User: What surface does this nanobody cover on its target, a YCII-related domain-containing protein from Alcanivoracaceae?

Target: MKYLCLVYIDEQRLAALPRQALDRLAADSAAYDSALQQRHCVLDARCLRSAQLATTVRPGHPDANVPLITDGPYADTSEQLSGYMLIEAGDLDQAIRIAAQIPAGALGCVEIRPLGP

Starting nanobody: QVQLQESGGGLVQTGGSLRLSCKASGRTSSVIITAWSRQAPGKQREFVASIRTGTGRTYYSGSVKGRFTVSRDNAKETVYLQMNDLKPEDSAVYYCAAVAETPSYSLFGYRMYWGRGTQVTVSS

Here is the predicted structure of the unmutated complex.
């Protein structure tokens, strides 16, 4: 079964980290990605550019003249989407174990979404 | 790679002002946040201020809010820290840091680069 892990990070927490902590997170993330690749459970994974570069489009009602276009993510929250991992797992319990060990999740959270058919 | 060079430190009297500069070179288009921190002798390094490259949004620690201003000159790839109404407790080595995005398939695609620091000394 396929699950999409959505990684959210608070960029202010990132900016405030001591050097040693950020270096450790980077090293742990690289090691965990390598371990997951050896298990063949990662189908795709990608970092997104900073949410500062997001554009939000609201197409509007069919009767509307113009869509609403705004700079930034659709939700102005402290934790913003920063990456994703598409995984193959036997069940949700296995997906939770994989997501709980994503090192970047310590700066925010990981949301697990089962893929639709 | 991103290289950072701080400048503008020195000796100043209480109540005075200084402007620090952090010049970035290399792959500067990857930088999303520039931050200032400081470390006084015998103390832990503490966050001072930061600025987002894309939005220009700024953040300040409580100890400097209202006295310090961080800003960025995009054309010069330079971030400034304007320090006003300086106090002896502001004496420290001030460090510039850049959080940059890296090309990566890992879910932590950031790297931090640090300058070597510049000394600020505020005399009574």
């Amino acid at each position: 079964m396929k699950y999409l892990c959505l990684v959210y990070i608070d960029e202010q927490r990132l900016a405030a980290l001591p050097r040693q902590a950020l270096d450790r997170l980077a090293a742990d993330s690289a090691a965990y990605d390598s371990a997951l690749q050896q298990r063949h459970c990662v189908l795709d994974a990608r970092c997104l550019r900073s949410a500062q570069l997001a554009t939000t489009v609201r197409p509007g009602h069919p009767d509307a003249n113009v869509p609403l276009i705004t700079d930034g993510p659709y939700a102005d929250t402290s934790e913003q989407l920063s990456g994703y991992m598409l995984i193959e797992a036997g069940d949700l319990d296995q997906a939770i174990r994989i997501a709980a060990q994503i090192p970047a999740g310590a700066l925010g959270c990981v949301e697990i979404r089962p893929l639709g058919p | 790679q991103v290289q950072l060079q701080e400048s503008g430190g020195g000796l100043v009297q209480t109540g005075g002002s200084l402007r620090l500069s952090c010049k970035a070179s290399g792959r500067t288009s990857s930088v999303i946040i520039t931050a200032w921190s400081r470390q006084a002798p015998g103390k832990q390094r503490e966050f001072v201020a930061s600025i987002r490259t894309g939005t220009g949004r700024t953040y300040y620690s409580g100890s400097v809010k209202g006295r310090f201003t961080v800003s960025r000159d995009n054309a010069k790839e330079t971030v400034y820290l304007q320090m006003n109404d300086l106090k002896p407790e502001d004496s420290a080595v001030y460090y510039c840091a850049a959080v940059a995005e890296t090309p990566s398939y890992s879910l932590f695609g950031y790297r931090m680069y640090w300058g070597r620091g510049t000394q600020v000394t505020v005399s009574s």

Advisor: It covers a largely hydrophobic helical patch around target Leu14, Leu22 and Leu25, nearby strands, and a polar loop carrying Arg49 and Gln52. Every structure and binding effect here is computed rather than measured. Numbering runs sequentially along each chain, without an antibody scheme.

User: Binder Val99 in CDR3 rests against target Leu14. How does V99I alter the interaction?

Advisor: The predicted interaction is about the same, so the starting design remains the current lead. Isoleucine also reaches target Ala15, apparently to little effect.

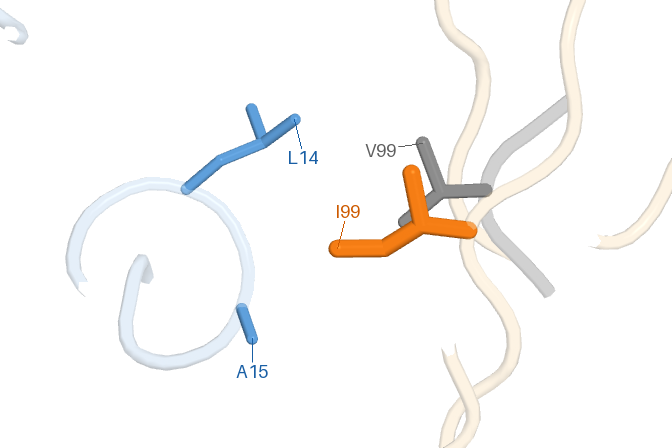
V99I beside target Leu14 and Ala15, with the old side chain gray, the new orange and target residues blue. In every panel, a dashed line is a polar contact in that particular model; the text counts only contacts that most of the models share.

User: Binder Tyr59 in CDR2 contacts target Gln12, and binder Val99 meets target Leu14. Does Y59W/V99A strengthen or weaken binding?

Advisor: It is predicted to weaken it greatly, and no reliable pose emerges. Tryptophan may crowd its site, or alanine may leave a gap.

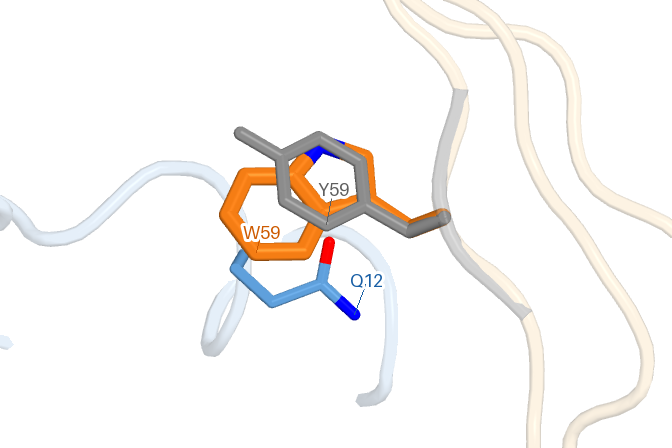
Y59W near target Gln12, laid onto the earlier pose.

User: In CDR3, Glu101 forms a salt bridge with target Arg49 and a hydrogen bond to target Ser50's backbone, while binder Gly109 grazes target Cys47. Which way does E101K/G109L push binding?

Advisor: Sharply downward, in the prediction. The binder cannot be placed with confidence. Lysine would plausibly repel target Arg49, though leucine's bulk could also contribute.

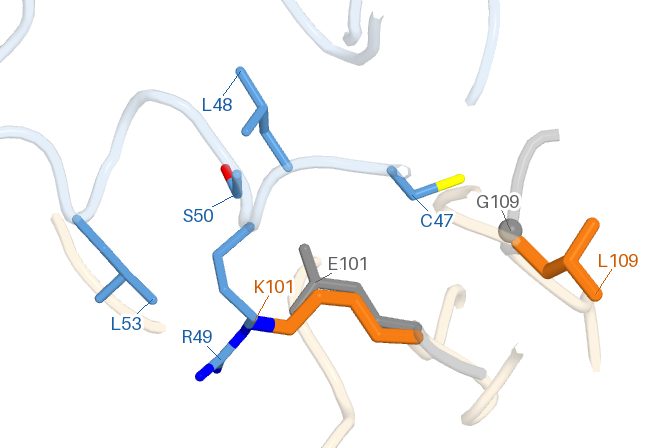
E101K/G109L on the earlier pose, near target Cys47, Arg49 and Ser50.

User: Binder Tyr59 lies against target Gln12, and CDR3's Tyr110 against target Leu14. Should Y59L/Y110M bind worse than the current lead?

Advisor: Yes, it is expected to bind worse. Its pose is uncertain, but flexible aliphatic chains may replace one or both flat rings poorly.

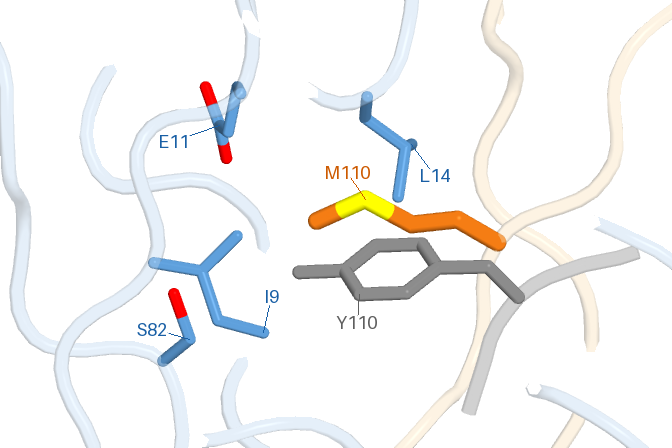
Y110M with target Ile9, Glu11, Leu14 and Ser82.

User: CDR3's Leu107 touches target Tyr84, Met85 and Ile102, and its backbone hydrogen-bonds to target Asp33. Is L107A good or bad for binding?

Advisor: Neither, as modelled, so the starting design stays. Alanine sits against target Val7, Gly83 and Tyr84. Binder Ser106 gains a backbone hydrogen bond with target Cys47, and binder Phe108 trades target Leu22 for Ile9. This resettling may offset the lost bulk.

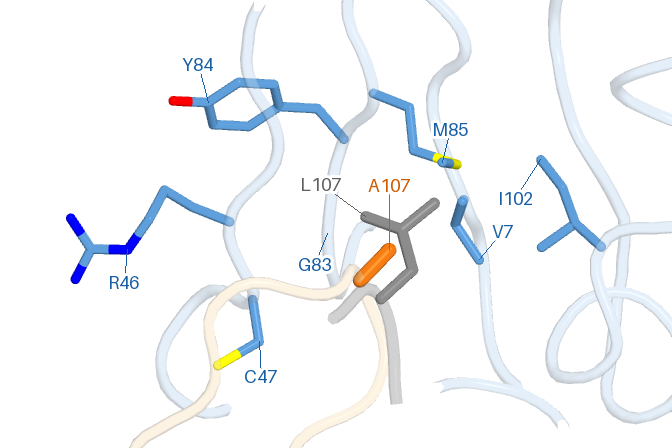
L107A among target Val7, Gly83, Tyr84, Met85 and Ile102.

User: CDR1's Ile32 contacts target Ser50 and makes a backbone hydrogen bond to target Gln52, which CDR2's Thr53 brushes. Is I32T/T53I an upgrade?

Advisor: No, it is a large predicted downgrade, with no dependable pose to explain it. Perhaps Ile32's hydrophobic bulk helps position CDR1, but either swap could be responsible.

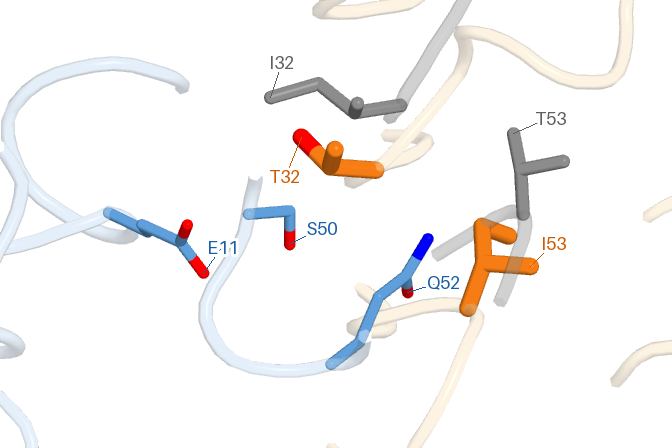
I32T/T53I with target Glu11, Ser50 and Gln52.

User: Binder Gly109 makes only glancing contact with target Cys47. What does G109P do to the interaction?

Advisor: The computed interaction is enhanced, and this variant becomes the current lead. Proline settles against target Cys47, although binder Leu107 loses target Ile102. The ring probably helps by adding nonpolar contact and stiffening CDR3.

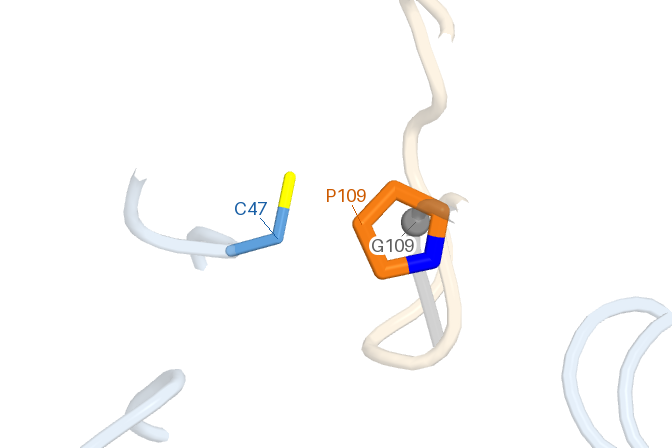
G109P beside target Cys47.

User: Binder Glu101 bonds with target Arg49 and Ser50. CDR3's Phe108 nestles among target Leu14, Leu22, Leu25, Ala26, Ala104 and Leu107. Does E101T/F108A strengthen or weaken binding?

Advisor: Predicted binding is far weaker, and the pose is unresolved. This step removes both a charge partner and a large hydrophobic anchor, so their likely costs cannot be separated.

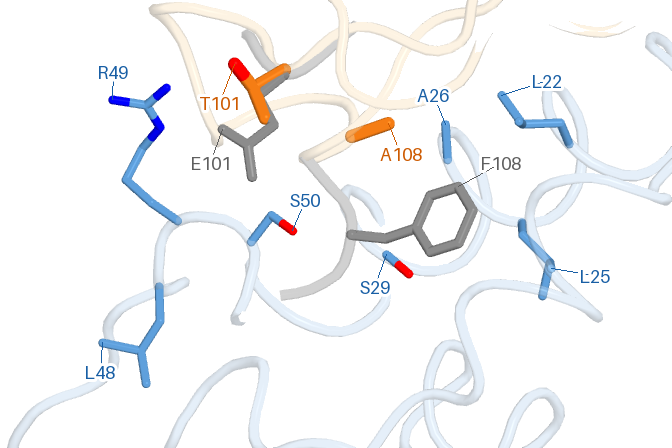
E101T/F108A on the earlier pose, near target Leu22, Leu25, Ala26 and Arg49.

User: CDR1's Ser29 has no consistent target contact, and CDR2's Gly54 hydrogen-bonds through its backbone to target Gln52. In which direction does S29D/G54Y move binding?

Advisor: Strongly upward, as modelled, and both swaps join the current lead. Tyr54 keeps the backbone bond, lies against target Gln52 and Leu53, and hydrogen-bonds to target Arg49, which binder Asp29 only skims. Binder Ser106 gains a backbone bond to target Asp33. A ring with a polar tip seems well suited to the target's loop, though this step does not isolate it.

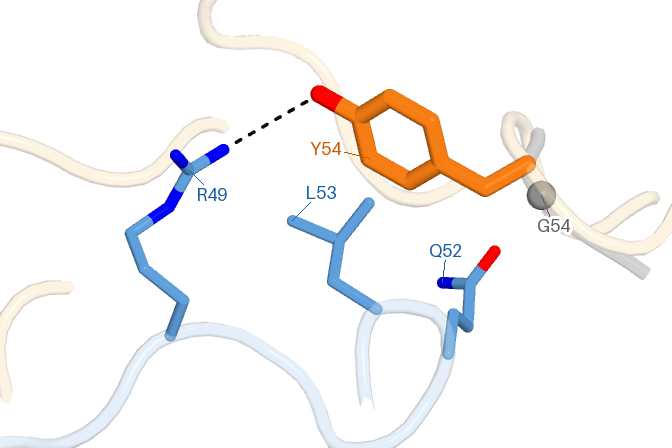
G54Y with target Arg49, Gln52 and Leu53.

User: Binder Tyr54 now engages target Arg49, Gln52 and Leu53. Should Y54D bind worse than the current lead?

Advisor: Yes, it is predicted to bind far worse, with no trustworthy pose. Aspartate might seem a natural partner for arginine, but it probably lacks the reach and buries a charge where the ring lay.

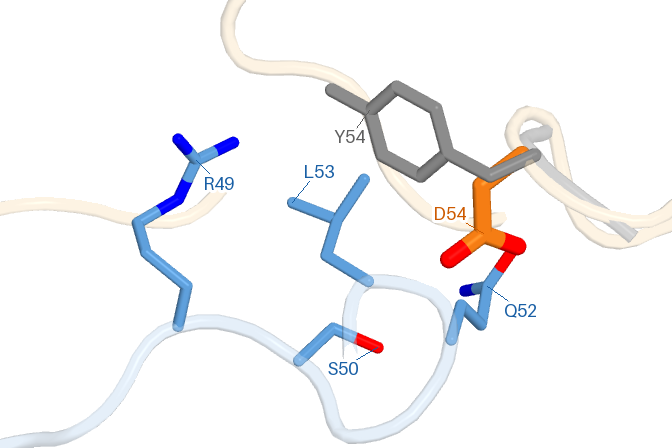
Y54D on the earlier pose, beside target Arg49, Gln52 and Leu53.

User: CDR3's Arg111 lightly brushes target Leu22 and Ala26. Is R111K good or bad?

Advisor: Neither, by prediction, and it is not kept. Lysine grazes target Leu22, and binder Ser106 loses its bond to target Asp33. Keeping the charge at a peripheral position probably disturbs little.

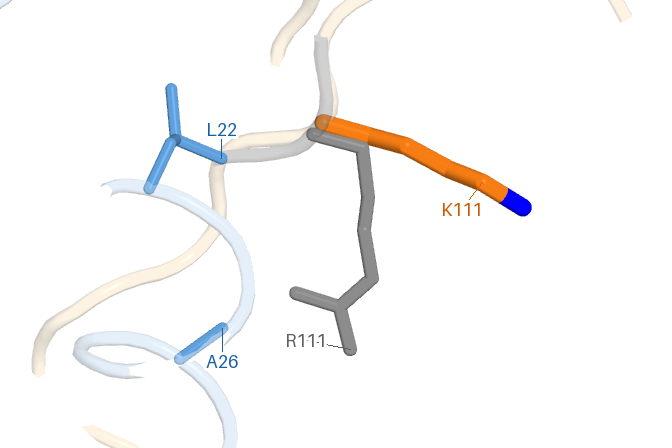
R111K near target Leu22 and Ala26.

User: CDR2's Ser50 hydrogen-bonds to target Gln12, and binder Tyr54 to target Arg49 and Gln52. Is S50A/Y54H an upgrade?

Advisor: No, a predicted downgrade. Histidine retains the contacts with target Gln52 and Leu53 but not the Arg49 bond. Alanine gives up the Gln12 bond and just reaches target Ala15. Elsewhere, binder Met112 gains target Arg19, while binder Ser106 loses its bond to target Asp33 and binder Leu107 leaves target Cys47. The missing hydrogen bonds are a plausible cause, with neither swap singled out.

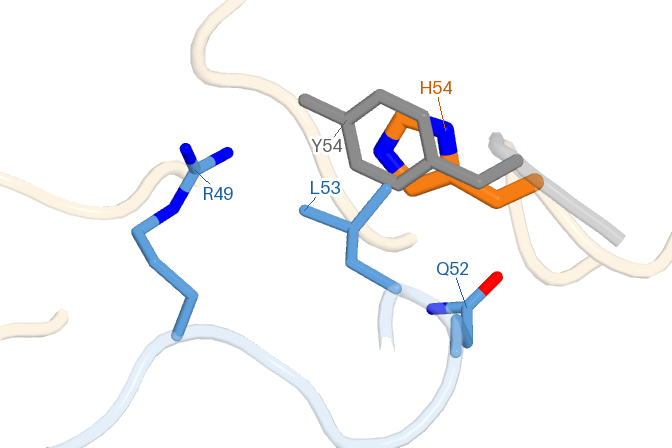
Y54H with target Arg49, Gln52 and Leu53.

User: In CDR3, Val99 and Met112 contact target Leu14 and Leu22, respectively. How does V99I/M112S alter the interaction?

Advisor: The modelled interaction is enhanced, and the current lead takes both swaps. Ile99 spans target Leu14, Ala15 and Leu22, while Ser112 skims target Arg19 and Leu22. Binder Arg52 gains a hydrogen bond to target Gln12, and binder Ser106 loses its bond to target Asp33. V99I alone changes little in the starting design, so the smaller serine may let isoleucine reach Leu22, though the intervening swaps could matter too.

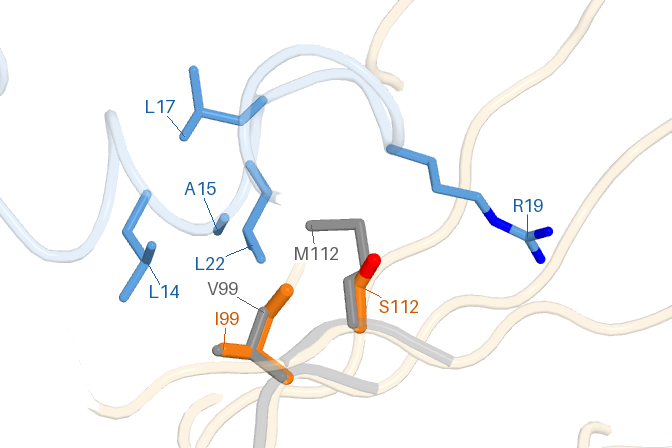
V99I/M112S with target Leu14, Ala15, Arg19 and Leu22.

User: CDR2's Arg52 has a salt bridge to target Glu11, a hydrogen bond to target Gln12 and contact with target Gln52. Does R52P strengthen or weaken binding?

Advisor: Neither; predicted binding stays about level, and the current lead stands. Proline keeps only the Gln52 contact. The contacts do not explain why losing those bonds costs so little.

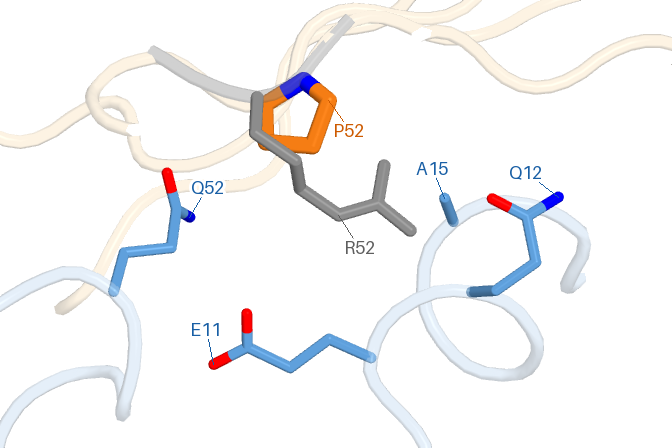
R52P with target Glu11, Gln12, Ala15 and Gln52.

User: Binder Phe108 occupies the pocket lined by target Leu14, Leu22, Leu25, Ala26, Ala104 and Leu107. Which way does F108I push binding?

Advisor: Downward, in the prediction, so phenylalanine stays. Isoleucine picks up target Ser29 and Pro103 but loses target Leu14, Leu22 and Leu107. Binder Tyr110 gains target Leu22, while binder Ser106 and Leu107 lose target Ser29 and Arg46, respectively. The smaller, branched chain probably cannot fill the pocket as the ring does.

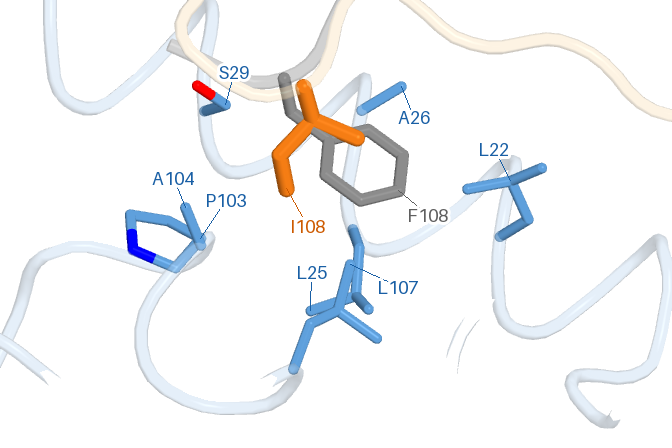
F108I among target Leu22, Leu25, Ala26, Ser29, Pro103 and Ala104.

User: Which design comes out best overall?

Advisor: The one carrying S29D/G54Y/V99I/G109P/M112S, which has a confidently modelled interface and is predicted to bind far better than the start.

Its sequence: QVQLQESGGGLVQTGGSLRLSCKASGRTDSVIITAWSRQAPGKQREFVASIRTYTGRTYYSGSVKGRFTVSRDNAKETVYLQMNDLKPEDSAVYYCAAIAETPSYSLFPYRSYWGRGTQVTVSS

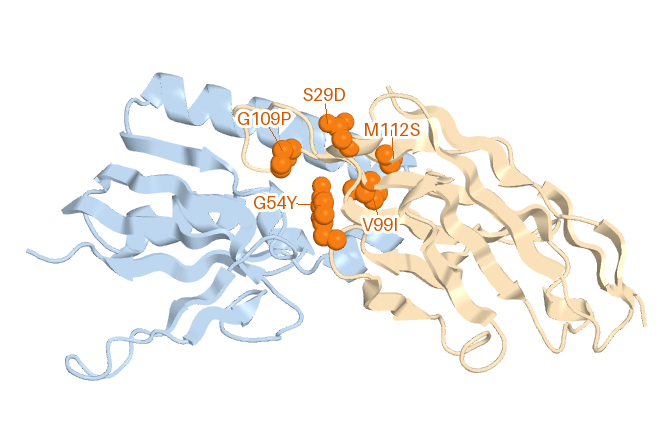
The whole final complex, with the target pale blue, the binder pale orange and side chains changed from the start as orange spheres.

User: What does this target want from a binder?

Advisor: Against the target's helices and strands, the predictions favor a well-fitted hydrophobic CDR3: Phe108 in the leucine-rich pocket, Pro109 against target Cys47, and binder Ile99 together with a small Ser112. At the target's loop, they favor tyrosine at binder position 54, covering target Gln52 and Leu53 while bonding to Arg49.

They also support keeping binder Glu101's negative charge, Ile32's bulk and the rings of Tyr59 and Tyr110, although that evidence comes only from paired swaps. The binder tolerates R52P, L107A and R111K, so some contacts appear dispensable. The predictions argue most directly against aspartate at binder position 54 and against trading Phe108's ring for a smaller aliphatic chain.